Researcher: The target is the 2-isopropylmalate synthase LeuA allosteric (dimerisation) domain-containing protein.

Target sequence: MWHDLKLDKVSGIDKLVAEFTIWMIGVLPYAKMKVKVSETQDGLYTGKTDIAIKRKFDGYPEWAGGIGNTIEDALEKTIKNFNEMLQEDGIEKLTPEDIEYSEWSDF

Starting minibinder sequence: SDEIADILLSILEKFEKGEISVKEAAKELLKIKRVVAKYSYDSEEKKRARKAAKEIVEKGKPEKIEELAEILIEMAKSYPRVKERMLEEIRAIR

Modeller: All structures and binding outcomes here are computed predictions, not measurements.

Researcher: What happens if the binder takes L to V at position 30, K to I at 33 and D to Y at 42?

Modeller: That mutant is far inferior by the score. In the starting design, L30 rests against the target's D58 and Y60, K33 forms a salt bridge with its E62, and D42 touches its I67. Isoleucine cannot make that bridge, but the mutant has no reliably predicted placement, so the cause is uncertain.

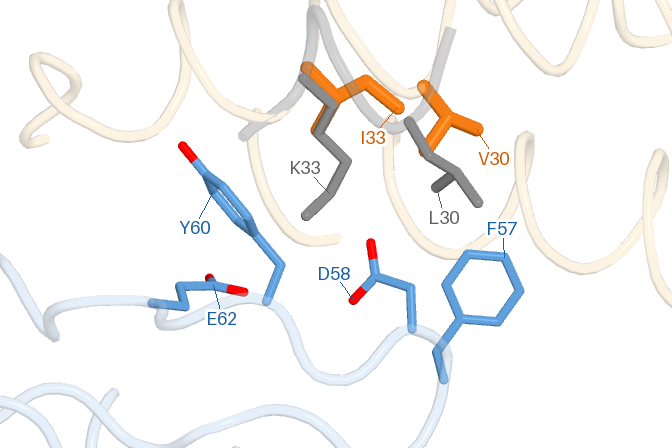
Binder mutations L to V at 30 and K to I at 33 near target F57, D58, Y60 and E62, with old side chains gray, new ones orange and target residues blue. In every panel, a dashed line is a polar contact in that particular model; the description keeps to bonds found in a majority of the models.

Researcher: And K to R at position 33 with Y to H at 41?

Modeller: The pair is superior by the score and becomes the baseline. From helix 2, R33 bridges to both D58 and E62 of the target, where lysine reached only E62. Arginine's broad charged group plausibly suits two neighbouring acids. In the following loop, H41 loses tyrosine's contact with target K48 but keeps T46, I67 and the backbone hydrogen bond to G66. Neither mutation can be credited alone.

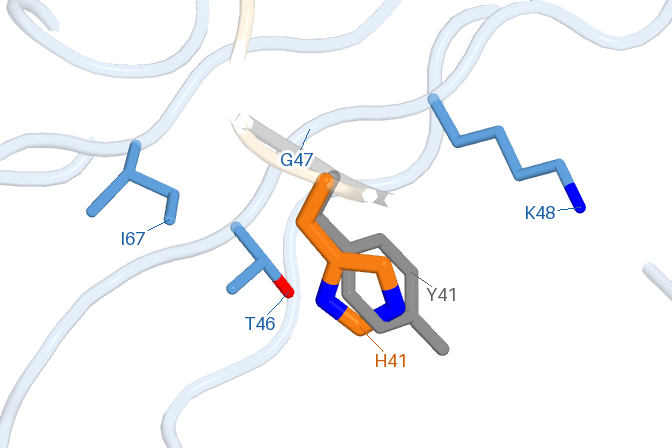
Binder Y to H at 41, beside target T46, K48 and I67.

Researcher: How about R to H at position 33, D to N at 42 and A to M at 53?

Modeller: By the score, this is inferior to the baseline. H33, shorter and mostly uncharged, trades both salt bridges for a hydrogen bond to target R55, which may explain the drop. N42 also only grazes the target's I67, while M53 lies against its F57, as alanine did.

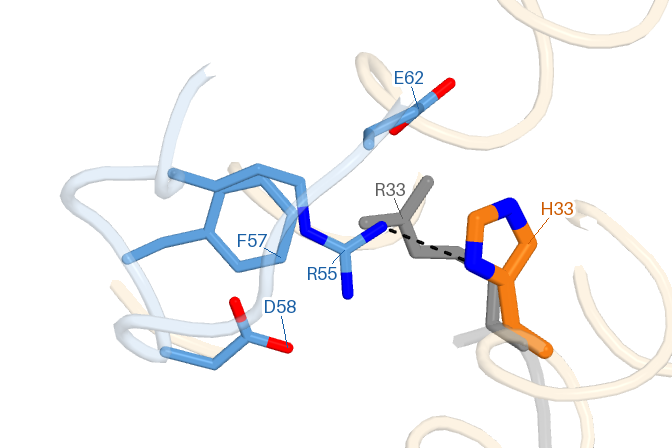
Binder R to H at 33, with target R55, D58 and E62.

Researcher: What about R to K at position 33, V to M at 57 and E to K at 58?

Modeller: The mutant is far inferior by the score. The mutations replace the doubly bridging arginine and two helix 3 residues near target F57: V57, which sits against the ring, and E58, which skims it. No dependable bound arrangement emerges, so contacts cannot show which matters.

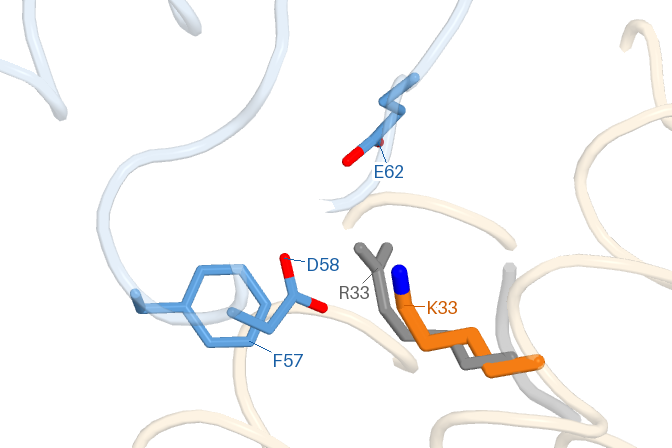
Binder R to K at 33, near target F57, D58 and E62.

Researcher: Take R to H at position 50 with K to M at 54.

Modeller: Together they are inferior by the score, by a wide margin. R50, in helix 3, bridges to the target's E62 and E88 and lies along its F57 and M85. H50 touches only R55 and F57 there. M54 keeps lysine's contact with F57, so the lost bridges are the likelier cause, though both mutations remove positive charge near target acids.

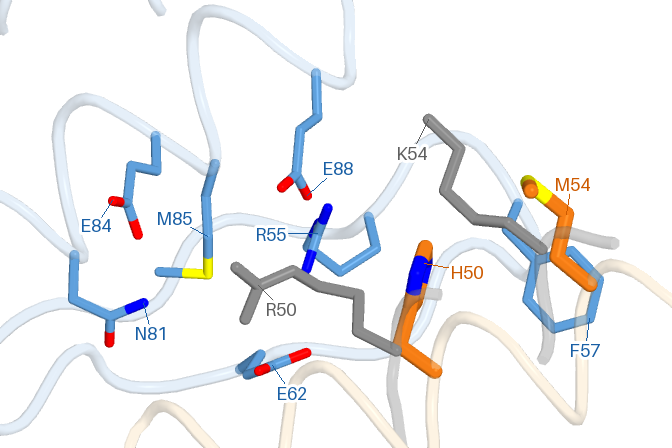
Binder R to H at 50 and K to M at 54, with target R55, F57, E62 and E88.

Researcher: What do R to A at position 34 and S to A at 43 do?

Modeller: They give a mutant that is superior by the score, and both carry forward. A34 still touches target Y60 but gives up P61, and A43 meets target N81 as serine did. Elsewhere, binder R50 gains a bridge to target E84 and H41 picks up K48, while K38 loses a bridge to D106. Both alanines sit in helices, which this residue tends to stabilise, but the contacts give no clear explanation.

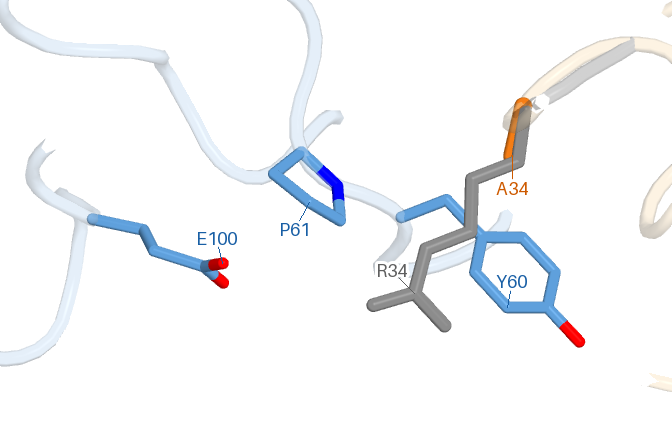
Binder R to A at 34, beside target Y60 and P61.

Researcher: And K to E at position 31 with R to Y at 81?

Modeller: That combination is inferior by the score. Binder R81 reaches from a loop to the target's S11 and G12 and pairs with its D14. Uncharged Y81 retains only S11. Position 31 just brushes target Y60 either way, so I suspect the missing salt bridge.

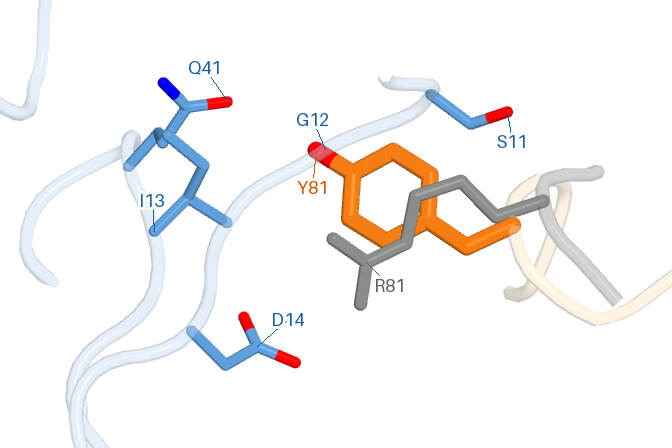
Binder R to Y at 81, near target S11, G12 and D14.

Researcher: How does the binder fare with A to S at position 37, K to M at 46 and I to V at 93?

Modeller: It is about level by the score, so the baseline stays. Unlike alanine, S37 engages the target, touching E62 and making hydrogen bonds with K48 and the W63 backbone. M46 gives up lysine's hydrogen bond to that backbone and leans on E62. V93 loses a faint contact with target Y60. Gains and losses may cancel.

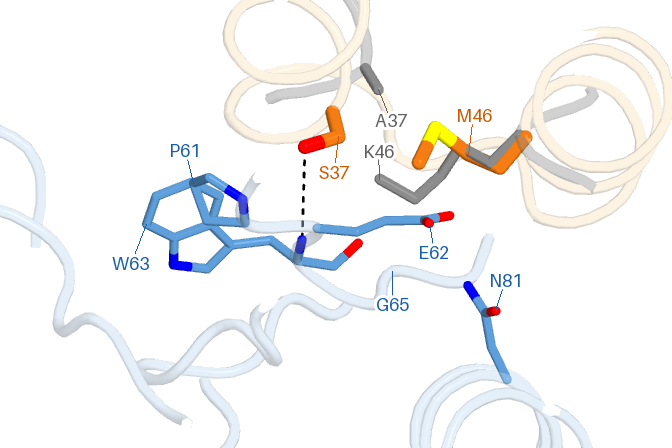
Binder K to M at 46 and A to S at 37, with target E62 and W63.

Researcher: What of H to L at position 41 with K to W at 54?

Modeller: Essentially unchanged by the score, and neither is kept. L41 loses target K48 but preserves T46, I67 and the bond to G66, which uses backbone atoms and so needs no particular side chain. W54 meets target F57 as lysine did, with no evident benefit from its large ring.

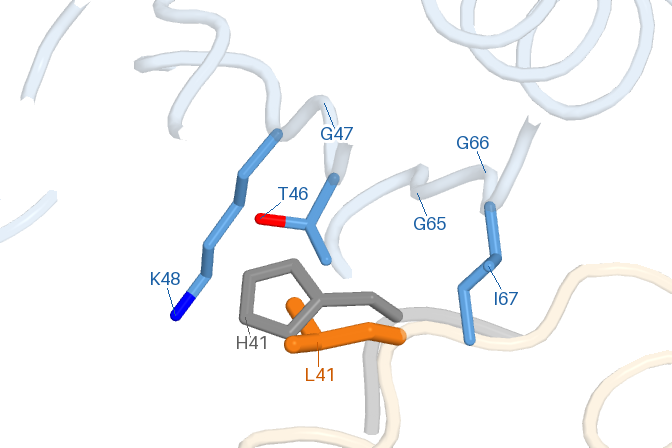
Binder H to L at 41, beside target T46, K48, G66 and I67.

Researcher: Suppose H to L at position 41 comes with L to K at 30.

Modeller: Then the mutant is far inferior by the score. L41 makes the same contacts as before. But where L30 rested on target D58, K30 hardly reaches D58 or Y60, and binder V57 loses target F57. Since L41 was tolerated alongside W54, K30 is the likelier culprit. A nearby acid does not guarantee lysine a salt bridge.

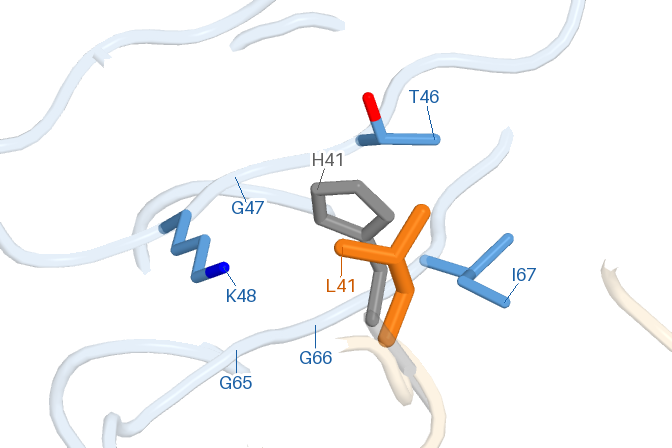
Binder H to L at 41, with target T46, G66 and I67.

Researcher: And A to K at position 43 with A to G at 53?

Modeller: By the score, the pair is inferior. K43 keeps target N81 and adds a bridge to E84, but binder R50 loses its own bridge to that acid, suggesting an exchange with little gain. G53, lacking a side chain, nearly loses target F57, and binder V57 leaves that ring too. The two effects cannot be separated.

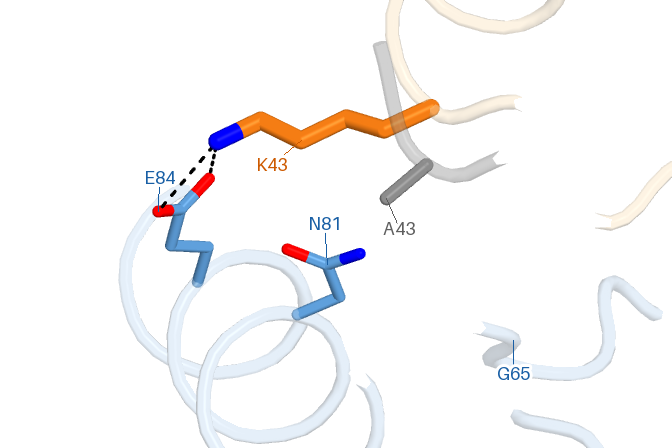
Binder A to K at 43, near target N81 and E84.

Researcher: What about K to N at position 46 with R to Y at 81?

Modeller: This mutant is inferior by the score. The shorter N46 loses the hydrogen bond to the target's W63 backbone and makes only glancing contacts. Y81 keeps target S11 and this time hydrogen bonds to D14, but offers no charge pairing. Both Y81 mutants fall behind, which hints that arginine suits this spot, though neither isolates it.

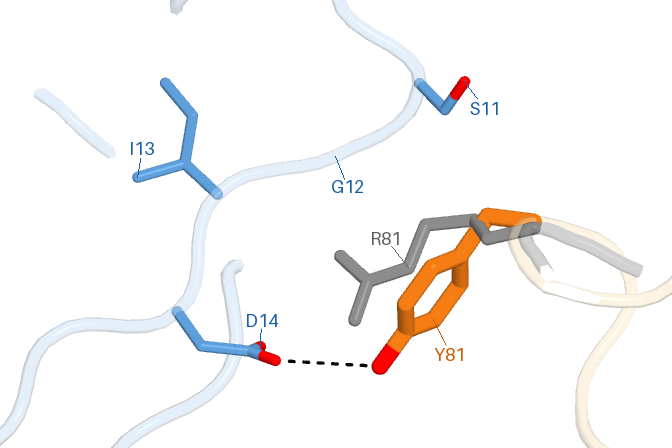
Binder R to Y at 81, beside target S11, G12 and D14.

Researcher: Consider F to Y at position 15, R to K at 33 and A to S at 43.

Modeller: The result is inferior by the score. Position 15, in helix 1, has no consistent target contact either way, and S43 still meets target N81, though binder R50 loses its bridge to E84. K33 hardly reaches the target's D58 or E62. Lysine did bridge to E62 in the starting design, so my inference is that arginine holds these acids more dependably.

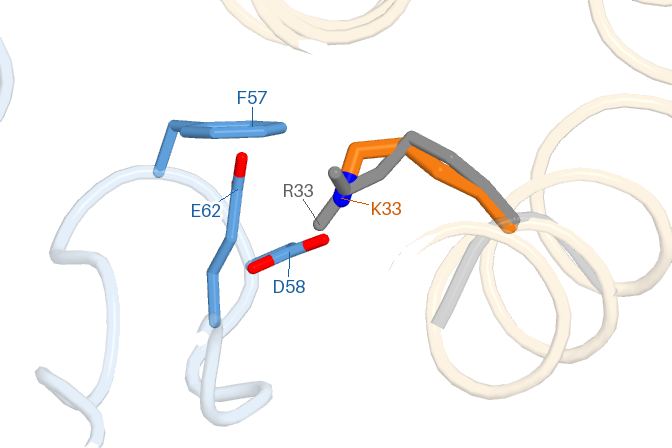
Binder R to K at 33, with target F57, D58 and E62.

Researcher: What if A to S at position 37 and K to M at 46 come with A to G at 53?

Modeller: That mutant is superior by the score and becomes the baseline. S37 gains a backbone hydrogen bond with target K48, and both it and M46 touch E62, with M46 giving up the bond to W63. G53 withdraws from target F57, while binder L30 gains that ring and K31 settles on Y60. R33 keeps E62, but loses D58 and nears the target's positive R55.

S37 and M46 made no net difference with V93, and G53 was part of an inferior pair with K43, so the benefit seems to depend on the combination. Glycine may let the binder settle differently around F57.

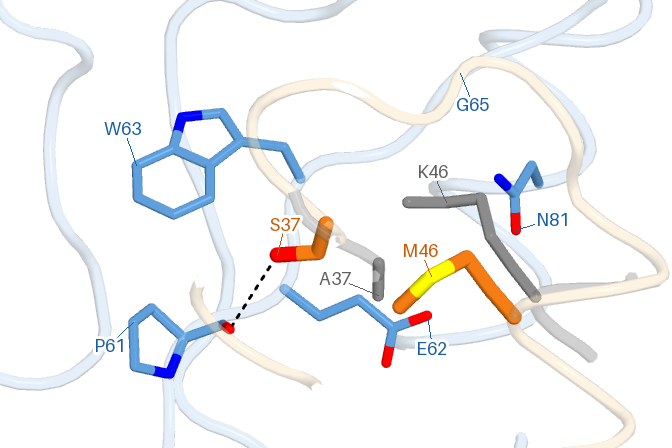
Binder K to M at 46 and A to S at 37, near target P61, E62 and W63.

Researcher: And S to N at position 37 with A to G at 43?

Modeller: The score puts this roughly level with the baseline, which stays. N37 keeps serine's contacts and adds a hydrogen bond to the target's W63 backbone, while G43 slackens the contact with its N81. Binder E44 also comes near target E84, a possible repulsion. Either small polar residue seems acceptable at 37.

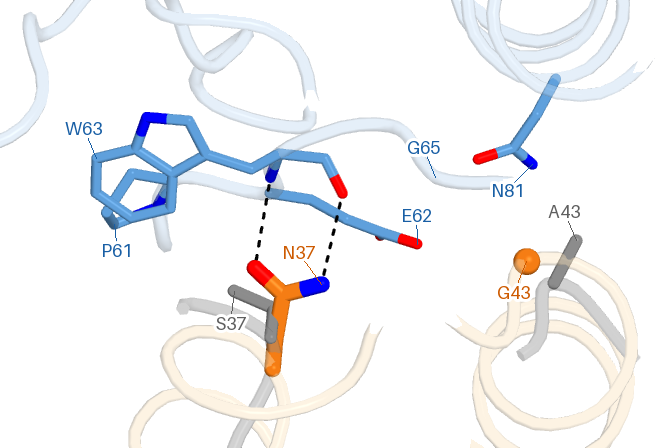
Binder S to N at 37 and A to G at 43, with target E62, W63 and N81.

Researcher: How about R to I at position 33 with G to A at 53?

Modeller: It is inferior by the score, and greatly so. I33 removes the like-charge encounter with target R55 but forfeits the bridge to E62. A53 regains target F57 as binder L30 loses it. Earlier baselines tolerated A53, so placing a hydrophobic residue in the charged patch at 33 is the more plausible cause.

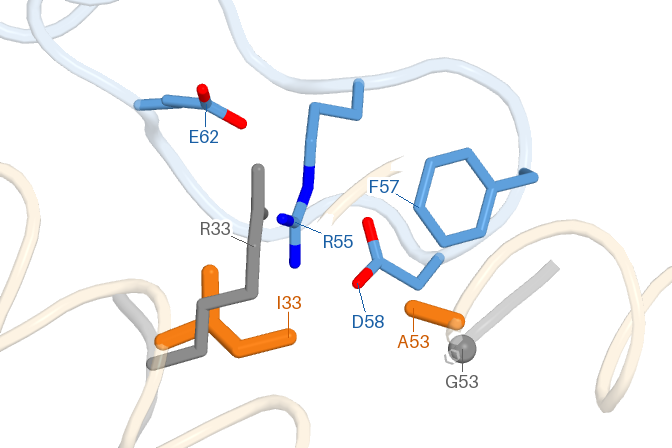
Binder R to I at 33 and G to A at 53, near target R55, F57 and E62.

Researcher: And H to T at position 41 with G to L at 53?

Modeller: Far inferior by the score, with no trustworthy predicted complex. Threonine might disturb the binder loop that lies on target T46, K48 and I67 and bonds to G66, or leucine might crowd target F57, which glycine only skims. There are no reliable contacts to decide between them.

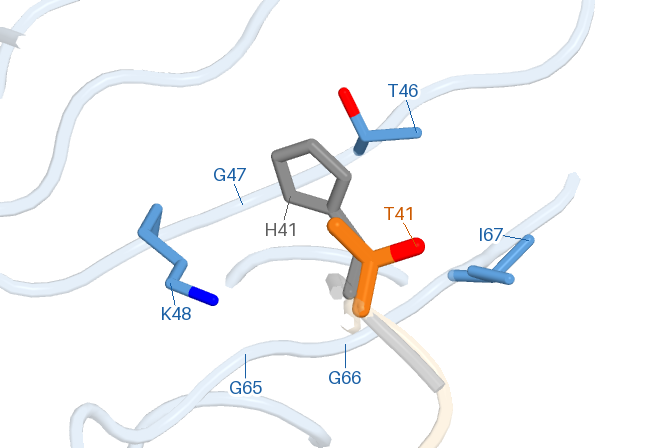
Binder H to T at 41, beside target T46, K48, G66 and I67.

Researcher: Which design comes out best overall?

Modeller: The baseline carrying R33, A34, S37, H41, A43, M46 and G53. It is far superior to the start by the score, and its interface is predicted with confidence.

Final sequence: SDEIADILLSILEKFEKGEISVKEAAKELLKIRAVVSKYSHDAEEMKRARKAGKEIVEKGKPEKIEELAEILIEMAKSYPRVKERMLEEIRAIR

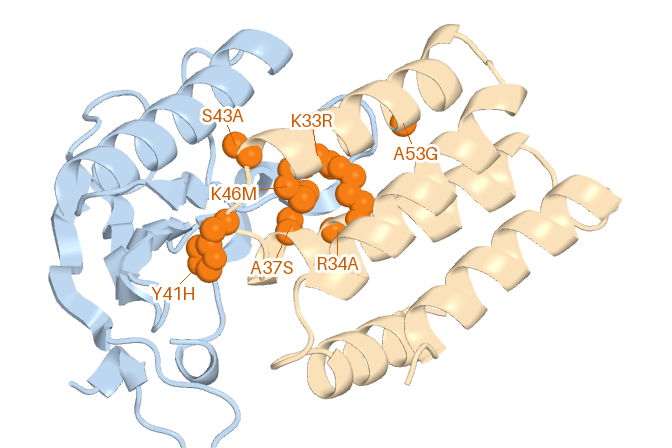
The whole final complex, with the target pale blue, the binder pale orange and side chains that differ from the start as orange spheres.

Researcher: What does this target want from a binder?

Modeller: The predictions favor long, positive side chains facing its acids: binder R33 at target E62, R50 at E62 and E88, and R81 at D14. Binder K47, K54 and R85 add bridges to target E84, E88 and D106.

Around target F57 and Y60, they favor packing from binder L30 and V57, with small residues at 34 and 53. A small polar residue at 37 and methionine at 46 suit target E62, in combination with G53. Binder position 41 should cover target T46 and I67 while keeping its backbone bond to G66, which histidine, tyrosine and leucine all manage.

They argue against replacing the arginines at 33, 50 and 81, putting lysine at 30, or adding bulk at 53. Because the mutations come in groups, these preferences remain inferences about predicted binding.